The starting design is a 94-residue minibinder that rests two helices against its target, a CENP-V/GFA domain-containing protein from Methylomonas.

Target sequence: MSQFKGSCTCGAIRYELQTEPRLSFLCQCRQCQRITGTGHSAEFVASEKDTDISGELKFYELTADSGNTVTSGFCPTCGNPVLKKSSGYPGMLFFHAATLDNPTVFQPQTVFWGVSHQPWDYVNPDLELKQRT

Starting binder: GKGENVDYEELIKFVKEKFKKDAKSPEEARENIREVTKEVGKKYPDEALDSFRTKLVIVSVLMDMVREAGFKELGKEIWNTVEKIFKKLKEERN

On binder helix 4, F52 sits among the target's L23, Y89, F94, F112 and T133, and L56 touches its V45. Binder R53 meets the target loop at G88 and Y89, while S60, M63 and D64 gather around target R22. On helix 5, W79 lies against target L23 and F112, and E83 pairs with target K130. All structures and binding effects here are computed estimates that await experimental confirmation.

Each candidate is compared with its parent, the best design so far.

## Candidate 1

Problem: Is R53P predicted to strengthen or weaken binding?

Solution: It is predicted to weaken it greatly. Binder R53 lies against target G88 and Y89 and hydrogen-bonds to the G88 backbone. With proline, no reliable binding pose emerges. Proline cannot donate that bond and probably also disturbs helix 4.

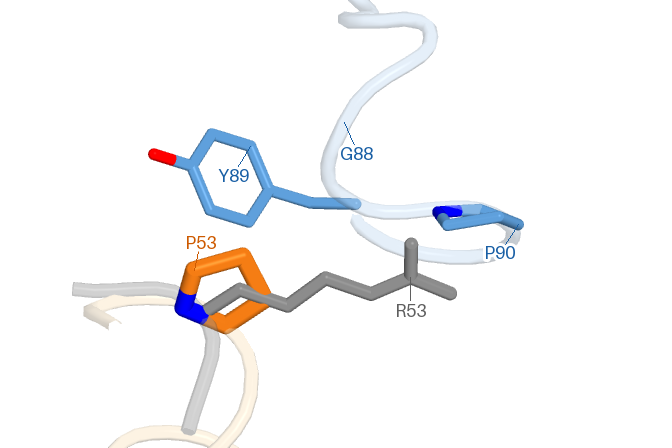
R53P near G88, Y89 and P90, with the old side chain gray, the new one orange and target residues blue. Only one of the repeated predictions is pictured each time, with dashes for its possible hydrogen bonds; some don't hold up in repeat predictions, and the text doesn't count them.

## Candidate 2

Problem: Is R53Q/W79F a gain-of-affinity change?

Solution: No, it reduces predicted affinity. Binder Q53 keeps target Y89 but loses G88. The smaller ring of binder F79 keeps target L23 but exchanges F112 for Q109 and T110. Either mutation could be responsible.

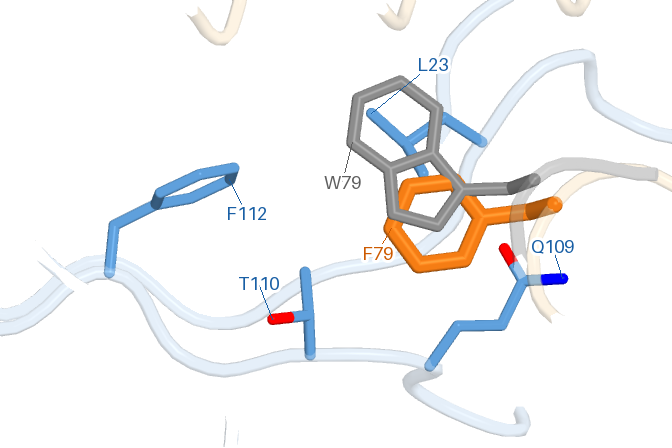
W79F beside target L23, Q109, T110 and F112.

## Candidate 3

Problem: Does the design bind worse than its parent after R53Q alone?

Solution: Yes, it is predicted to bind worse. Glutamine again touches target Y89 but gives up both packing and hydrogen bonding with G88. Arginine's longer reach seems to suit this loop.

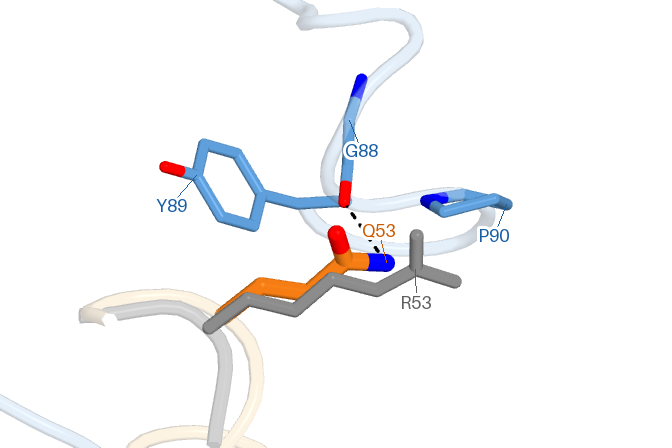
R53Q beside target G88, Y89 and P90.

## Candidate 4

Problem: Does L56A weaken binding?

Solution: Yes, computed binding falls sharply. Binder L56 touches target V45 in the parent, and the alanine variant cannot be placed with confidence. A lone methyl group probably leaves a hollow in the nonpolar face of helix 4.

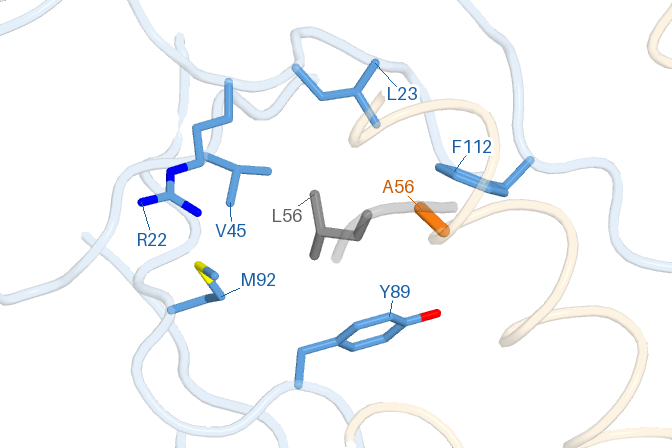
L56A among target L23, V45, Y89 and M92.

## Candidate 5

Problem: Is binding lower or higher after R53Y/R67P?

Solution: Predicted binding is lower. Binder Y53 still lies against target G88 and Y89, but hydrogen-bonds with S86 and Y89 instead of G88. Binder R67 sat near the like charge of target R22, whereas P67 makes no lasting contact. The pose shifts, bringing binder L56 onto target F94 and breaking binder K76's backbone hydrogen bond to target Q109. Proline may distort helix 4, but its effect cannot be separated from tyrosine's.

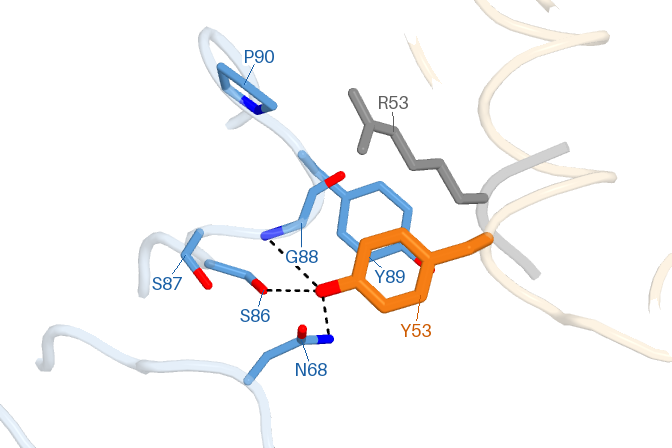
R53Y beside target S86, G88 and Y89.

## Candidate 6

Problem: Is M63F predicted to strengthen or weaken binding?

Solution: It is predicted to strengthen it. On helix 4, phenylalanine keeps methionine's contact with target R22 and also reaches T19, while binder R67 gains a salt bridge to target D50. A broad, rigid ring plausibly covers this surface better than a flexible chain. M63F is carried forward.

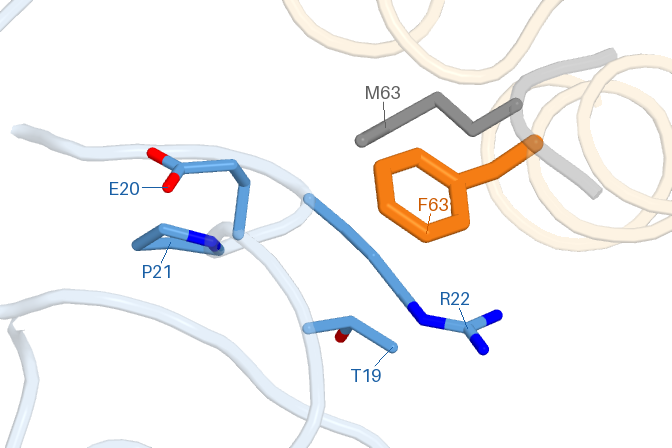
M63F beside target T19, E20, P21 and R22.

## Candidate 7

Problem: Does W79L/E83Q bring a gain in affinity?

Solution: No, modelled affinity drops steeply. Binder L79 touches target L23 and Q109 but loses F112. Binder Q83 trades the salt bridge with target K130 for a hydrogen bond to E128. New contacts from binder F52 to target F25 and binder N80 to target Q109 apparently cannot compensate, and both helix 5 mutations may contribute.

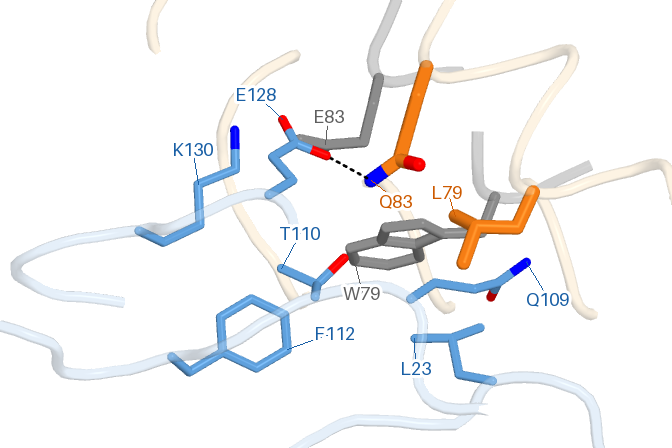
W79L/E83Q near target L23, Q109, F112, E128 and K130.

## Candidate 8

Problem: Is the F52Y variant a worse binder than its parent?

Solution: Yes, it is expected to bind far worse. Tyrosine keeps target L23, Y89 and F112, but loses F94 and gains T133. Its added hydroxyl may be hard to accommodate in this largely nonpolar pocket, though the contacts alone hardly explain so large a drop.

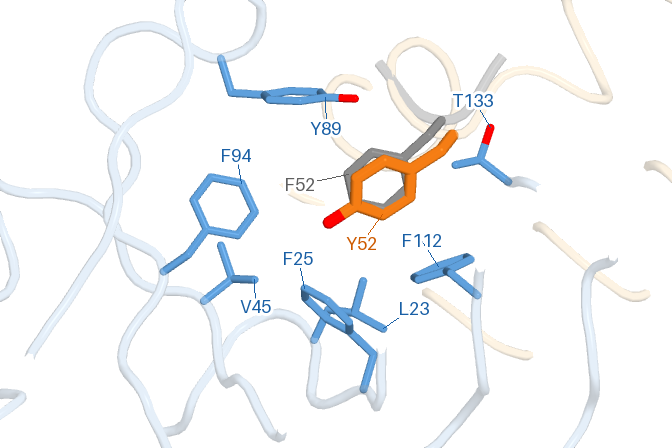
F52Y among target L23, Y89, F94, F112 and T133.

## Candidate 9

Problem: Does D64Y weaken binding?

Solution: Yes, predicted binding weakens severely. In the parent, D64 on helix 4 forms salt bridges with target R22 and K49, despite lying near target D50. The variant has no dependable pose, probably because a bulky neutral ring cannot replace those charge pairs.

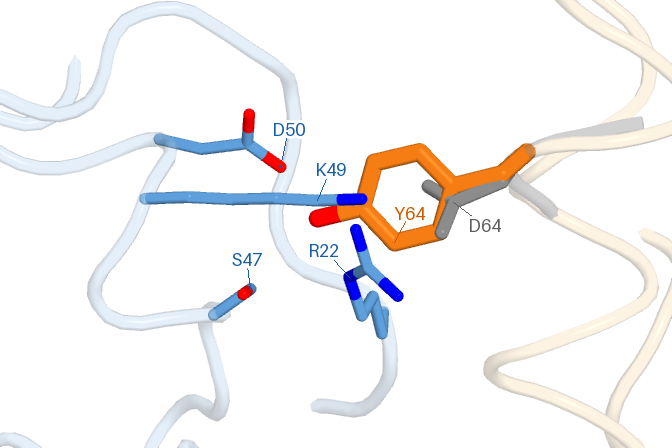
D64Y laid onto the parent's pose, near target R22, K49 and D50.

## Candidate 10

Problem: Is binding lower or higher after F52L/E83Q?

Solution: It is computed to be much lower, with no convincing pose. The mutations remove the binder's ring from the pocket around target Y89 and F112, and the charge that paired with target K130. Leucine may fit poorly, but its share of the loss is unknown.

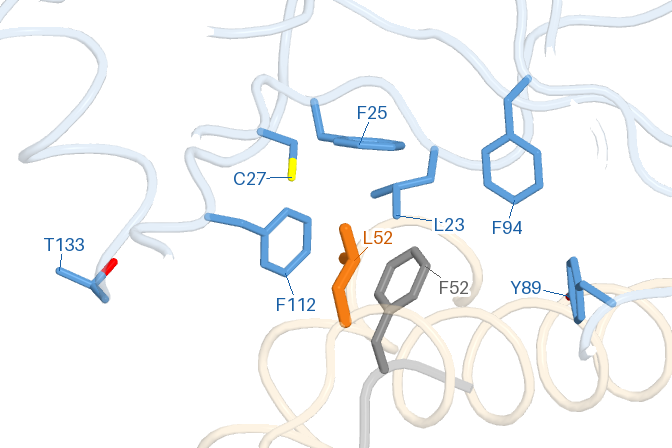
F52L among target L23, F25, Y89, F94 and F112.

## Candidate 11

Problem: Is F63V predicted to strengthen or weaken binding?

Solution: It is predicted to weaken it greatly. Binder F63 rests on target T19 and R22, whereas valine only grazes E20 and R22. Valine seems too short to cover this patch, and its branching near the backbone is less suited to a helix.

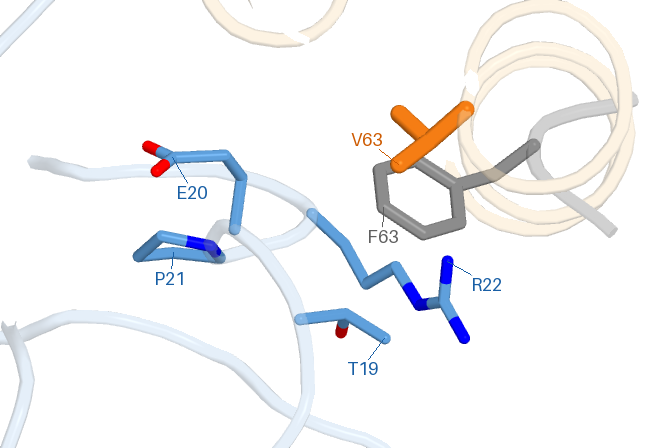
F63V beside target T19, E20 and R22.

## Candidate 12

Problem: Is R53E/F63M a gain-of-affinity change?

Solution: No, predicted affinity falls heavily, and the binder's placement becomes uncertain. R53E reverses the charge facing target G88, while F63M removes the ring lying on target T19 and R22. Methionine has already fared less well there, so the two costs may add.

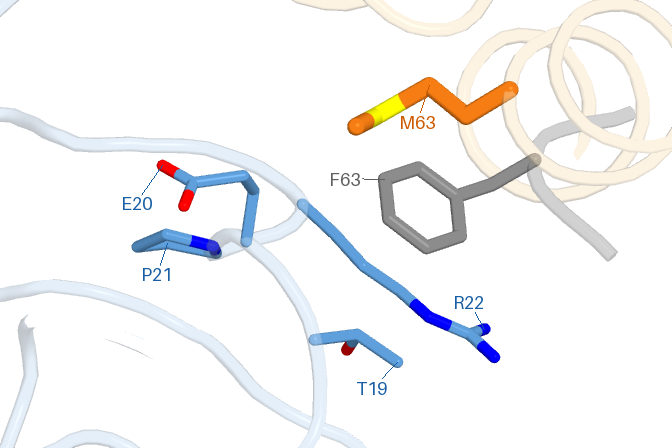
F63M beside target T19, P21 and R22.

## Candidate 13

Problem: Does the design bind worse than its parent after E83L?

Solution: Yes, modelled binding is worse. The salt bridge from helix 5 to target K130 disappears, and leucine finds no steady partner. This single mutation suggests that the charge pair is useful.

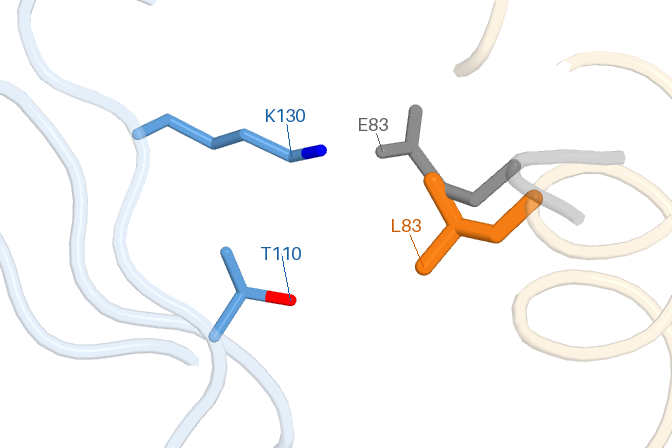
E83L near target T110 and K130.

## Candidate 14

Problem: Does F63K weaken binding?

Solution: Yes, the predicted loss is large, and no trustworthy pose remains. Lysine removes the binder's ring from target T19 and R22 and would put a positive charge beside that arginine. Lost packing and repulsion are both plausible causes.

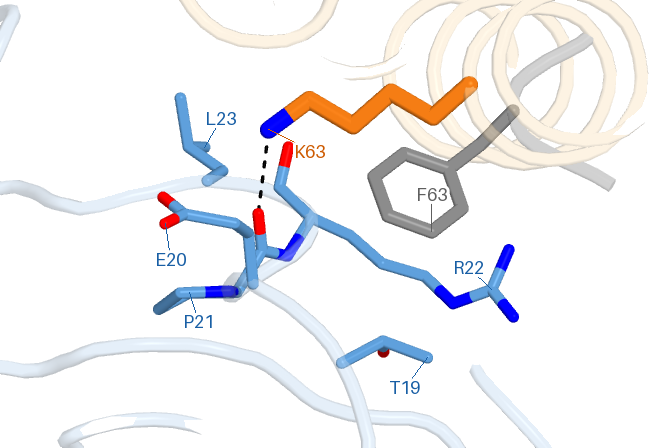
F63K beside target T19, E20, R22 and L23.

## Candidate 15

Problem: Is binding lower or higher after R53E alone?

Solution: Computed binding is far lower. Glutamate still touches target G88 and Y89, but hydrogen-bonds to N68 instead of the G88 backbone, and binder L56 loses target V45. A carboxylate cannot donate a hydrogen bond to a backbone carbonyl, and its charge may suit this loop even less than neutral glutamine does.

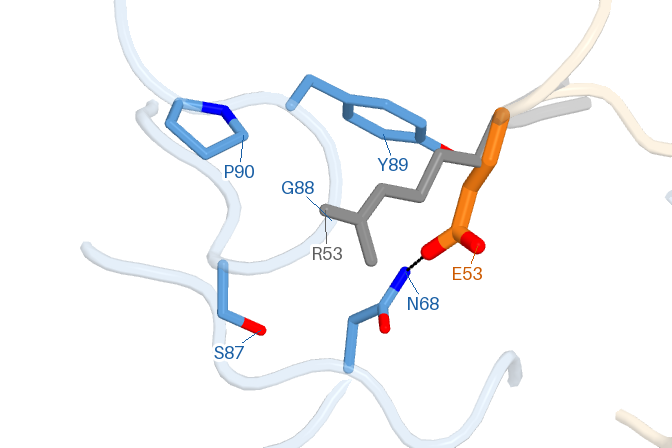
R53E beside target N68, G88 and Y89.

## Candidate 16

Problem: Is F52M/R67S predicted to strengthen or weaken binding?

Solution: It is predicted to strengthen it. Binder M52 keeps target Y89 and F112, exchanges L23 and F94 for F25 and T133, and forms a backbone-to-backbone hydrogen bond with T133. Binder S67 gives up arginine's contacts with target T19 and D50.

Elsewhere, binder W79 reaches target Q109 and binder K87 forms a salt bridge with target E128. Binder L56 leaves target V45, and binder S60 loses its backbone hydrogen bond with target R22. Flexible methionine may adapt to the pocket better than a ring or branched leucine, but neither mutation is tested alone. Both are carried forward.

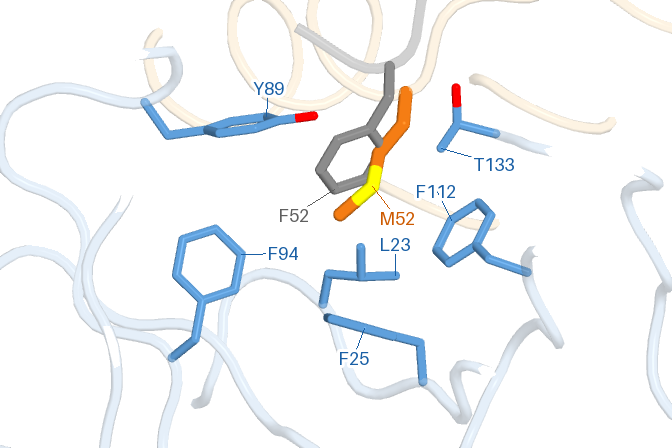
F52M among target F25, Y89, F112 and T133.

## Candidate 17

Problem: Is L56V a gain-of-affinity substitution?

Solution: No, it reduces expected affinity. In this parent, binder L56 touches target Y89 and F94. Valine keeps only Y89, although binder S60 regains its backbone hydrogen bond with target R22. As with alanine, a shorter side chain seems to underfill the space.

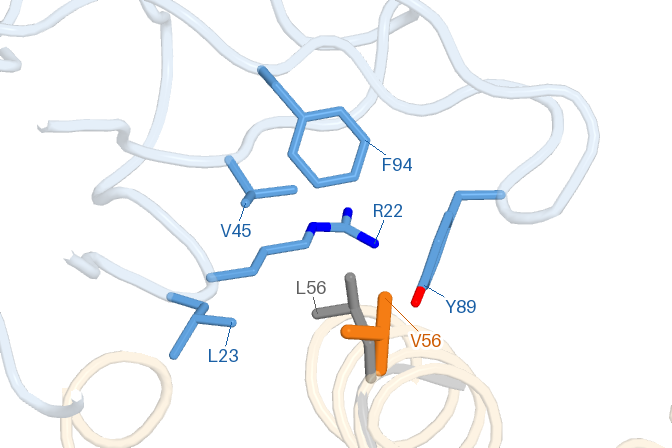
L56V among target L23, V45, Y89 and F94.

## Candidate 18

Problem: Is the S60D variant a worse binder than its parent?

Solution: No, it is predicted to bind better. On helix 4, serine touches and hydrogen-bonds to target R22. Aspartate makes a salt bridge with that arginine and also contacts target M92. A second negative charge, alongside binder D64, probably complements R22 more fully. S60D is kept.

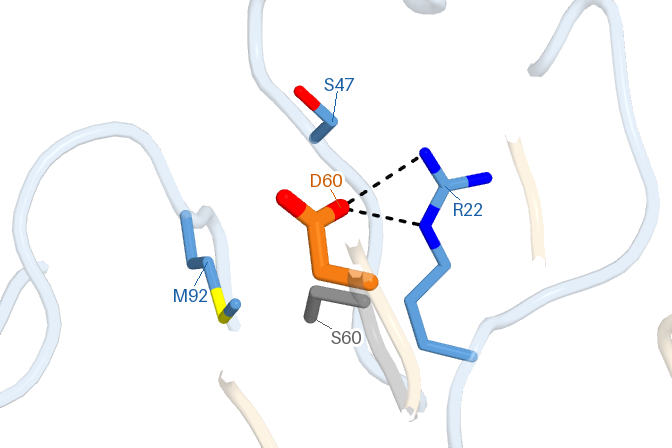
S60D beside target R22, S47 and M92.

## What the target wants

The best design overall carries F52M/S60D/M63F/R67S. It is predicted to bind far better than the start, with a confidently modelled interface.

Final binder: GKGENVDYEELIKFVKEKFKKDAKSPEEARENIREVTKEVGKKYPDEALDSMRTKLVIVDVLFDMVSEAGFKELGKEIWNTVEKIFKKLKEERN

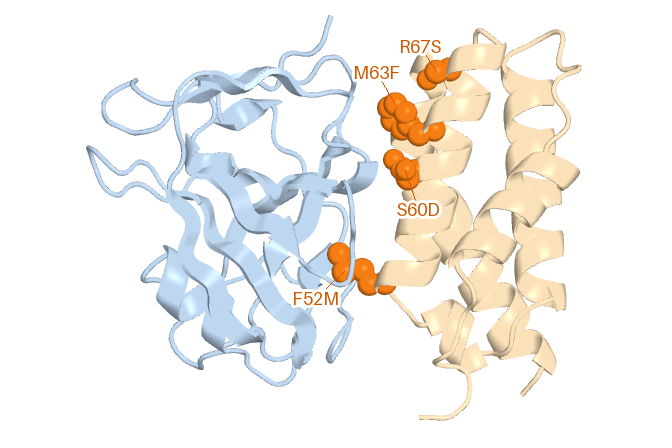
The whole final complex, with the target pale blue, the binder pale orange and the side chains changed by F52M/S60D/M63F/R67S as orange spheres.

The predictions favor a binder whose helix 4 fills the nonpolar surface around target F25, Y89, F94 and F112. That means leucine at binder position 56 and a well-fitting hydrophobic residue at 52, where methionine is favored in combination with serine at 67. Arginine at 53 supplies a hydrogen bond to the target's G88 backbone.

Around target R22, they favor an aromatic ring at binder position 63 and aspartates at 60 and 64, the latter also pairing with target K49. On helix 5, they favor glutamate at 83 opposite target K130 and keeping tryptophan at 79 against target L23 and F112, though the evidence for tryptophan comes only from double mutations.

They argue against shortening binder residues 56 or 63, placing tyrosine at 52 or 64, putting a negative charge at 53 or a positive one at 63, and introducing proline into helix 4.